# Shaping a nanobody against a Paenibacillus helix-turn-helix protein

The starting design is a 122-residue nanobody with no settled position on its target, a helix-turn-helix domain-containing protein from Paenibacillus. All structures and outcomes here are computed, not measured, and the outcomes reflect the predicted interface.

The target, possibly one domain of the full protein: MDFNEYTLHCKLDNILKEHGISVLKLSKEIGHRRTTIMELMHNTTMEKKKISAALIMKLCLYFDLSHNDLFEVRRKV

The starting nanobody: QVQLQESGGGSVQAGGSLTLSCAASGYTAIIIRSGWFRQAPGKENEGVAAIRRINGRTTYADSVKGRFTISRDNAKDTVYLRMNSLKPEDTAIYYCASRPPGGRAFDGYAYWGQGTQVTVSS

Here is the predicted structure of the unmutated complex.
């Protein structure tokens, strides 16, 4: 298994668009920095990113998700 | 705001079927989970079925598993409860409800319909 052939993709951008929730509203309601939320939305630096368990929990509770709804493993292009 | 309106209730003999509908209007994009609840006379409100908008995952009360099916038509903003093999103990007022993201409603449903009566005679 070559783990470097894969990346973790965050689906948060689609979830925000689906429900009409702004980054500002989400940041205020879950108590988390807008910068971190935007990095997840754009999937920037995912190969080196550390994502706190607390942030994952907050997003899943806020949107009623399991972790599989929020993240997926994709093969790199 | 979201408004919910149930329809499809009525009277049926035991073993029969009914399909309830719940039409949503207003800012329906905010809805993340839709559910059906029921309240029989002298009993507490009981969750019957729920469907999640994002992944379509469904959950059911044990008493209705295999008999009831919740579904959603995204184009119509409508949720359905198909009830088969009805029993007299299914007699209740059925409410649809919807849950928005976050806030005070993390675990609770913030929007409720007026209810529709389902009566199952033996």
């Amino acid at each position: 298994m070559d783990f470097n052939e894969y990346t973790l993709h965050c689906k948060l951008d689609n979830i925000l668009k689906e429900h009409g929730i702004s980054v500002l509203k989400l940041s205020k309601e879950i108590g988390h920095r807008r910068t971190t939320i935007m990095e997840l939305m754009h999937n920037t630096t995912m190969e080196k990113k550390k994502i706190s368990a607390a942030l994952i929990m907050k997003l899943c509770l806020y949107f009623d998700l399991s972790h599989n709804d929020l993240f997926e493993v994709r093969r790199k292009v | 705001q979201v408004q919910l309106q149930e329809s499809g209730g009525g009277s049926v003999q035991a073993g029969g079927s009914l399909t309830l509908s719940c039409a949503a209007s207003g800012y329906t994009a905010i809805i993340i989970r839709s559910g059906w609840f029921r309240q029989a006379p002298g009993k507490e409100n009981e969750g019957v079925a729920a469907i999640r908008r994002i992944n379509g995952r469904t959950t059911y009360a044990d008493s209705v598993k295999g008999r009831f099916t919740i579904s959603r038509d995204n184009a119509k903003d409508t949720v359905y409860l198909r009830m088969n093999s009805l029993k007299p103990e299914d007699t209740a007022i059925y409410y649809c409800a919807s849950r928005p993201p976050g806030g005070r409603a993390f675990d609770g449903y913030a929007y409720w319909g007026q209810g529709t009566q389902v009566t199952v005679s033996s």

Numbering is sequential along each chain and follows no antibody scheme. Each variant is compared with the parent sequence, the best design up to that point. Substituted residues belong to the binder, and the residues they contact belong to the target.

## Variant 1

Ile32Val in CDR1 accompanies Phe106Tyr in CDR3; neither original residue has an assignable partner. The pair is predicted to be beneficial and becomes the parent sequence. A defined pose appears, with Val32 against His19, Phe63 and Asp64, and Tyr106 against Leu61. The shorter valine may fit this patch more easily, though either substitution could be responsible.

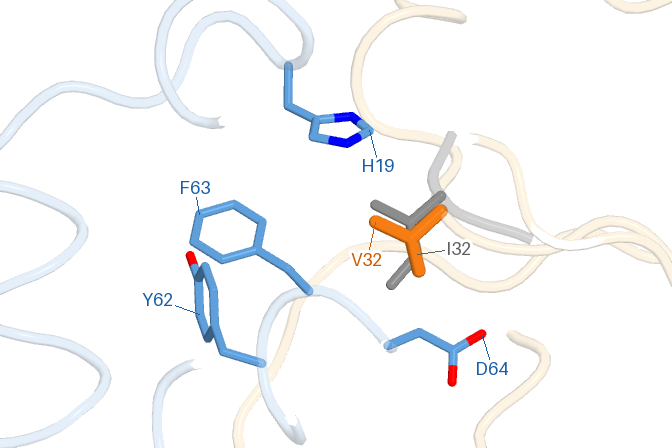
Ile32Val beside target His19, Tyr62, Phe63 and Asp64, with the old side chain gray, the new one orange and target residues blue. The close-ups each come from a single predicted structure, whose polar contacts are dashed; the discussion ignores those that don't recur across predictions.

## Variant 2

Arg53Gly replaces a CDR2 arginine that pairs with Glu18 and rests on His19, while Gly103Ala changes a CDR3 residue without a steady partner. Computed binding goes down sharply, and no reliable pose remains. Adding a glycine to one loop and removing one from another may disturb the shape of either.

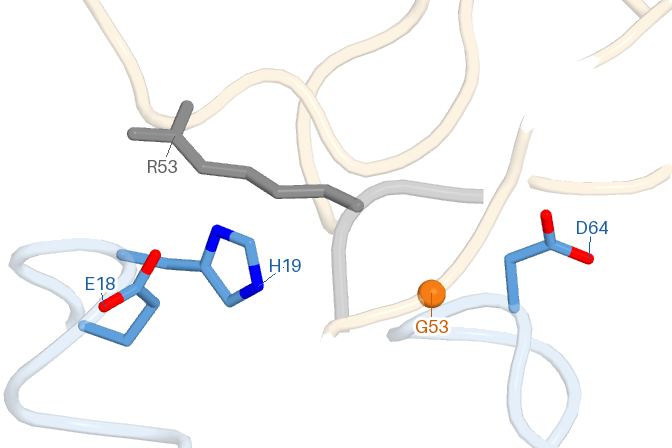
Arg53Gly, overlaid on the parent's pose, with target Glu18, His19 and Asp64.

## Variant 3

The same arginine changes through Arg53Ser, alongside Asn55Thr at a CDR2 residue hydrogen-bonded to Asp69. This is predicted to be deleterious. The pose becomes uncertain, perhaps because the links to two acidic residues are disturbed together.

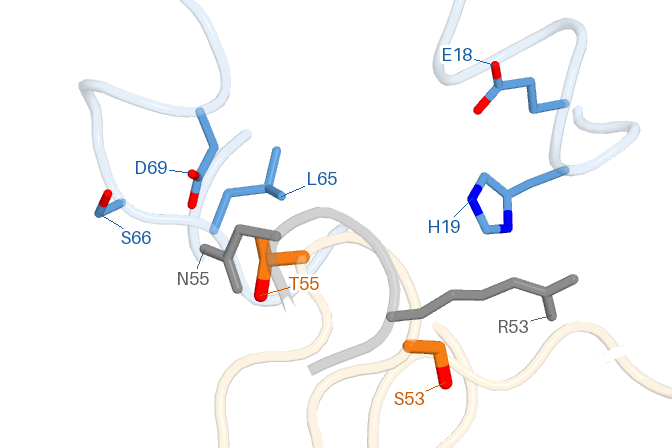
Asn55Thr and Arg53Ser near target Glu18, His19 and Asp69.

## Variant 4

Arg53Thr is paired with Ala29Lys in CDR1, where alanine lies against His19 and hydrogen-bonds to it through the backbone. The predicted effect is neutral, so the parent sequence stays. Lys29 keeps both interactions, Thr53 still meets His19, and binder Pro101 gains contact with Ile21. The salt bridge to Glu18 is gone, which suggests it is dispensable.

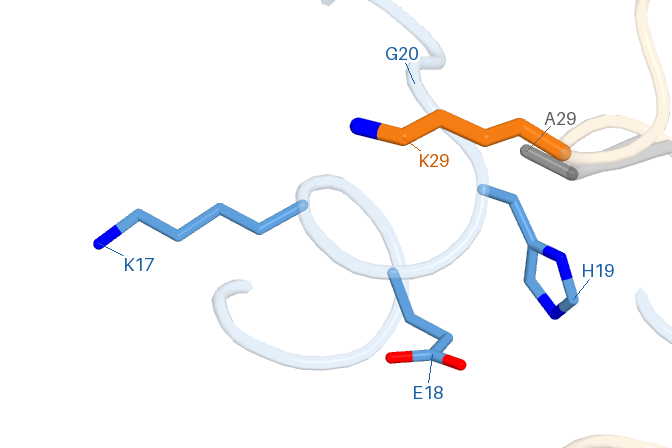
Ala29Lys near target Lys17, Glu18, His19 and Gly20.

## Variant 5

Ala29Lys returns with Ile30Gly, at a CDR1 residue that only grazes His19. Computed binding is essentially unchanged, and neither is kept. Lys29 holds alanine's contacts, Gly30 has no steady partner, and binder Tyr27 gains a hydrogen bond to the His19 backbone. The side chain at 30 seems to contribute little.

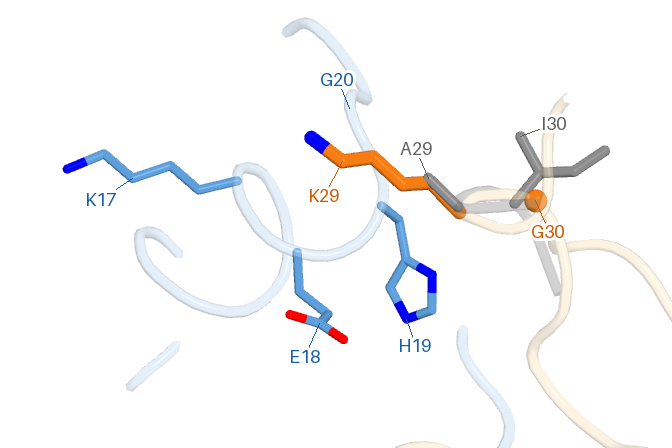
Ala29Lys and Ile30Gly near target Lys17, Glu18, His19 and Gly20.

## Variant 6

Ala29Lys, Ile30Gly and Arg53Ser are joined by Ile54Tyr, at a CDR2 residue lying on His19, Leu65 and Asp69. The set is predicted to be harmless but offers no gain, and the parent sequence stands. Tyr54 exchanges His19 for Ile15 and Glu18, while Ser53 only brushes His19. The ring's wider reach may offset the lost salt bridge.

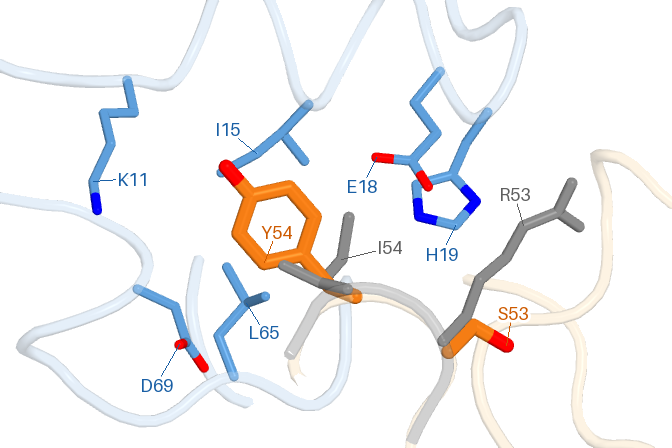
Ile54Tyr and Arg53Ser near target Ile15, Glu18, His19, Leu65 and Asp69.

## Variant 7

Here Ala29Lys, Arg53Ser and Ile54Tyr come with Asn55Ser, at the asparagine bonded to Asp69. Computed binding goes up, and all four enter the parent sequence. Tyr54 covers Ile15, Leu65 and Asp69, a plausible seat for a ring, while Ser55 only skims Asp69. This differs from variant 6 just in keeping Ile30 and introducing Ser55, and the contacts do not explain the advantage.

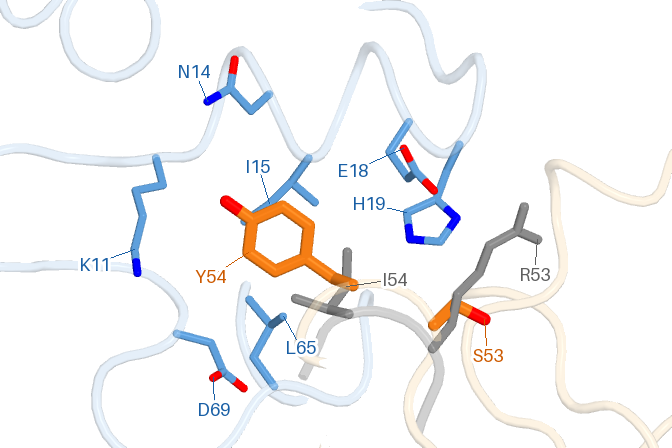
Ile54Tyr and Arg53Ser with target Asn14, Ile15, His19, Leu65 and Asp69.

## Variant 8

Val32Ile restores the original residue against His19, Phe63 and Asp64. Arg52Leu replaces a CDR2 arginine salt-bridged to Asp64, and Gly102Ser alters a CDR3 residue bonded backbone to backbone with Tyr62. The prediction is strongly deleterious, with no dependable pose. Leucine cannot pair with a carboxylate, and the other two substitutions may add crowding.

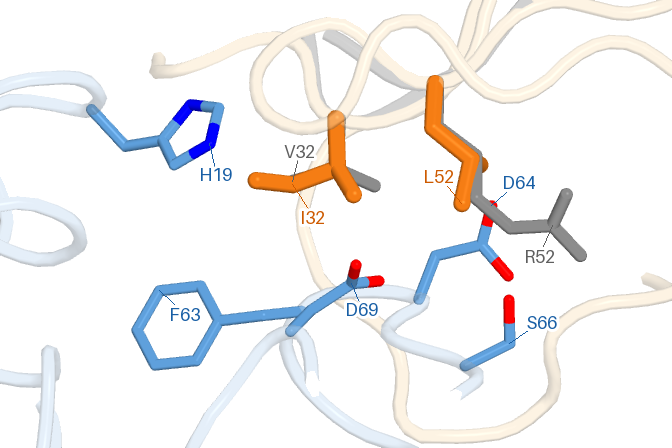
Val32Ile and Arg52Leu, overlaid on the parent's pose, with target His19, Phe63 and Asp64.

## Variant 9

Ser34Thr changes a CDR1 residue with no steady contact, and Pro101Tyr a CDR3 residue resting on Tyr62. Together they are predicted to be helpful, and both are carried forward. Tyr101 spreads across His19, Ile21, Tyr62 and Phe63, a largely aromatic and nonpolar surface. Because Thr34 still has no partner, the tyrosine is the likelier contributor, though it is not tested alone.

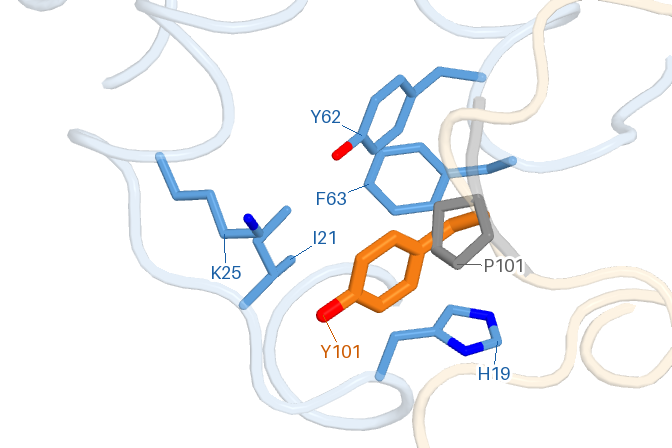
Pro101Tyr among target His19, Ile21, Tyr62 and Phe63.

## Variant 10

Tyr101Leu replaces that ring, and Tyr27Phe removes the hydroxyl from a CDR1 residue hydrogen-bonded to the Gly20 backbone. Computed binding falls steeply. Phe27 has no steady contact and Leu101 misses Ile21. Binder Lys29 and Val32 lose His19, which binder Ile30 and Tyr54 now touch, so CDR1 appears to have shifted.

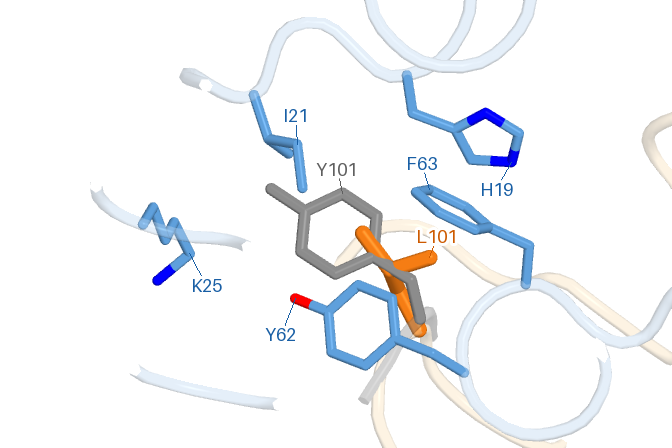
Tyr101Leu among target His19, Ile21, Tyr62 and Phe63.

## Variant 11

Tyr101Ala is combined with Arg52Lys, at the Asp64 salt bridge, and Tyr106Pro, at a residue now barely reaching Leu61. The trio is predicted to be very harmful. Ala101 retains only Tyr62, Lys52 touches Asp64 without the salt bridge, and Pro106 still grazes Leu61. Binder Lys29 and Val32 again lose His19, while binder Ile30 meets His19 and Ile21. This repeated shift suggests that the ring at 101 helps seat CDR1.

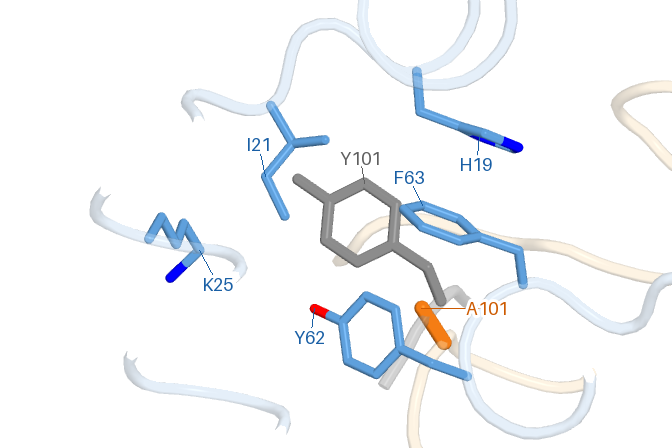
Tyr101Ala among target His19, Ile21, Tyr62 and Phe63.

## Variant 12

Ser53Val, Ser55Thr and Tyr106Leu change residues lightly touching His19, Asp69 and Leu61, respectively; Gly102Ser revisits the backbone bond to Tyr62. A large drop in computed binding follows. Val53 and Thr55 make firmer contacts, but binder Tyr54 loses Asp69, Leu106 has no steady partner, and Ser102 merely brushes Glu29 and Tyr62. The lost backbone bond may reflect a conformation that glycine adopts more easily.

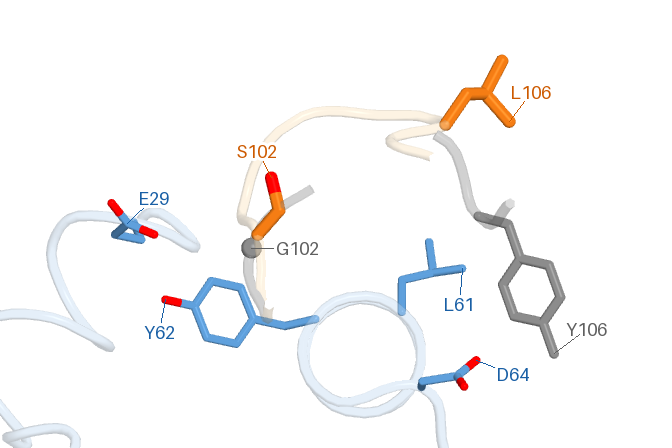
Gly102Ser and Tyr106Leu near target Glu29, Leu61, Tyr62 and Asp64.

## Variant 13

Tyr27Phe acts at the bond to Gly20, and Tyr54Phe at the ring on Ile15, Leu65 and Asp69. In CDR3, Arg99His replaces a hydrogen-bond partner of the Leu61 backbone, and Tyr106Asn a residue grazing Leu61. The combination is predicted to be strongly deleterious and leaves the pose unresolved. Several polar groups vanish or move at once, so no single cause emerges.

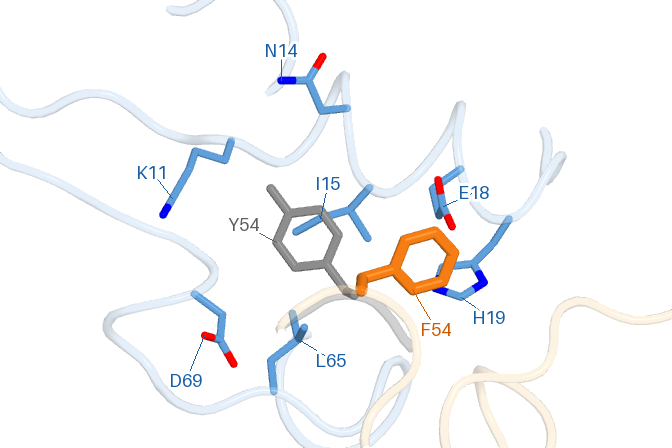
Tyr54Phe, overlaid on the parent's pose, with target Ile15, Glu18, Leu65 and Asp69.

## Variant 14

Ile30Ser changes a residue skimming His19, while Pro100Leu and Gly108Glu alter CDR3 residues without steady partners. Computed binding goes up, making this the parent sequence. None of the new side chains holds a target contact, but binder Arg99 gains a salt bridge to Asp64. The benefit may be indirect, through the shape of CDR3.

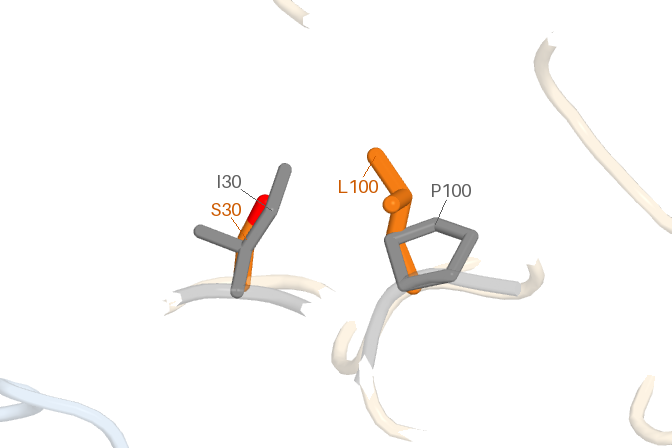
Ile30Ser and Pro100Leu, with no target residue near enough to show.

## Variant 15

Tyr54Lys replaces a ring now spanning Asn14, Ile15, Glu18, Leu65 and Asp69, and Arg57Gly removes a CDR2 salt bridge to Asp69. Tyr101Trp enlarges the ring on the Tyr62 and Phe63 patch, while Gly102Asp changes a residue now just brushing Glu29 and Tyr62. The predicted harm is large, and no pose is trustworthy. Lost CDR2 contacts, crowding by tryptophan and repulsion from Glu29 are all possible causes.

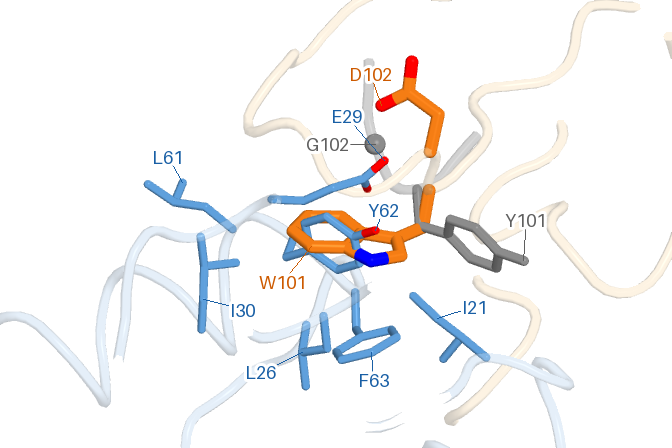
Tyr101Trp and Gly102Asp, overlaid on the parent's pose, with target Ile21, Glu29, Tyr62 and Phe63.

## Variant 16

Ile31Phe enlarges a CDR1 residue at the edge of His19, and Tyr101Lys replaces the ring on His19, Ile21, Tyr62 and Phe63. Computed binding goes far down, and the placement becomes uncertain. A flexible, charged lysine probably suits this patch poorly, although Phe31 may share the blame.

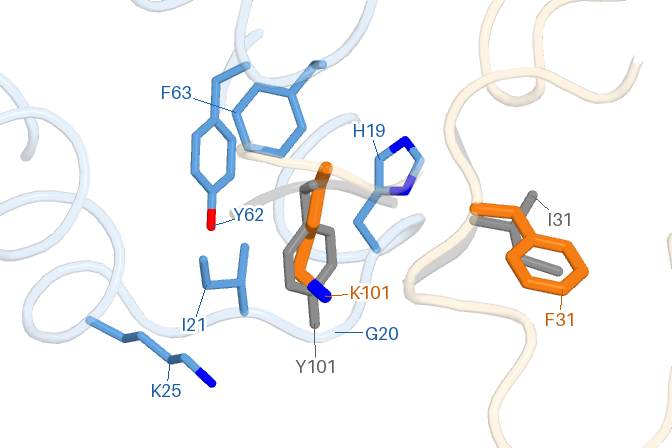
Tyr101Lys and Ile31Phe near target His19, Ile21, Tyr62 and Phe63.

## Variant 17

Arg33Thr in CDR1 and Arg52Phe each remove a salt bridge to Asp64. Gly102Tyr adds bulk beside Glu29 and Tyr62, and Tyr106His replaces a residue now lying on Leu61 and hydrogen-bonded to Asp64. This is predicted to be highly deleterious, with no settled pose. Changing three partners of Asp64 together is a likely reason.

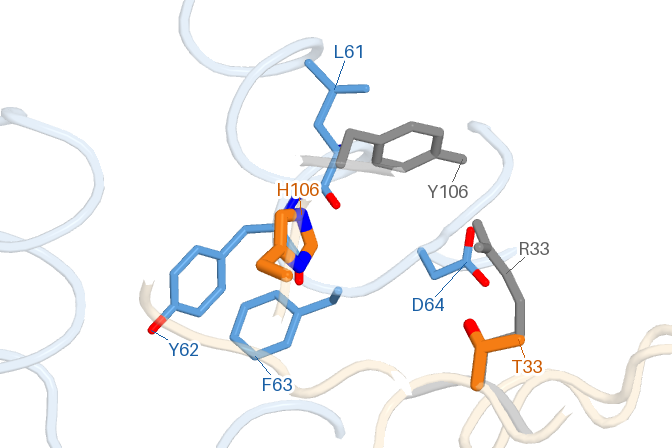
Tyr106His and Arg33Thr, overlaid on the parent's pose, with target Leu61, Tyr62, Phe63 and Asp64.

## What the target asks of a binder

The best design is variant 14, which accumulates the substitutions of variants 1, 7, 9 and 14. Its predicted binding is far better than that of the start, and its modelled interface is moderately confident.

Its sequence: QVQLQESGGGSVQAGGSLTLSCAASGYTKSIVRTGWFRQAPGKENEGVAAIRSYSGRTTYADSVKGRFTISRDNAKDTVYLRMNSLKPEDTAIYYCASRLYGGRAYDEYAYWGQGTQVTVSS

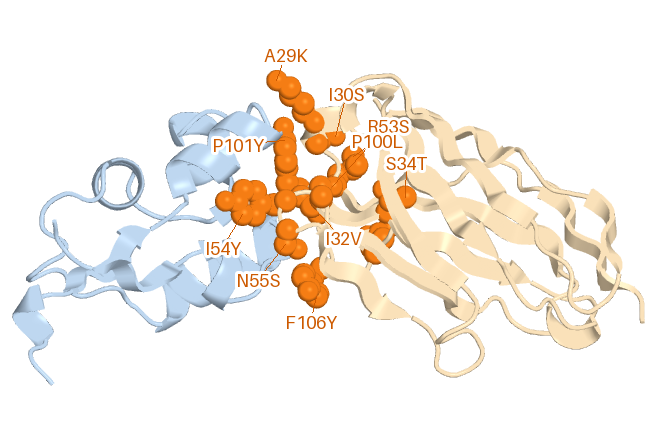
The final complex, with the target pale blue, the binder pale orange and side chains that differ from the start as orange spheres.

The predictions favor positive charge around the target's acidic loop residue Asp64, supplied by binder Arg33, Arg52 and Arg99, with a further hydrogen bond from Tyr106. Binder Arg57 similarly pairs with Asp69, whereas a salt bridge to Glu18 appears optional.

They also favor two binder tyrosines for broad packing: Tyr101 on His19, Ile21, Tyr62 and Phe63, and Tyr54 along the target helix bearing Asn14, Ile15 and Glu18, reaching Leu65 and Asp69. In CDR1, a compact Val32 fits against His19 and Phe63, Tyr27 bonds to the Gly20 backbone, and position 29 offers a backbone bond to His19 as either alanine or lysine.

The predictions argue against replacing binder Arg52, Tyr101 or Gly102, or removing the hydroxyl of Tyr27. Every variant that does so fares much worse, although each carries other substitutions too, so the individual costs remain inferences.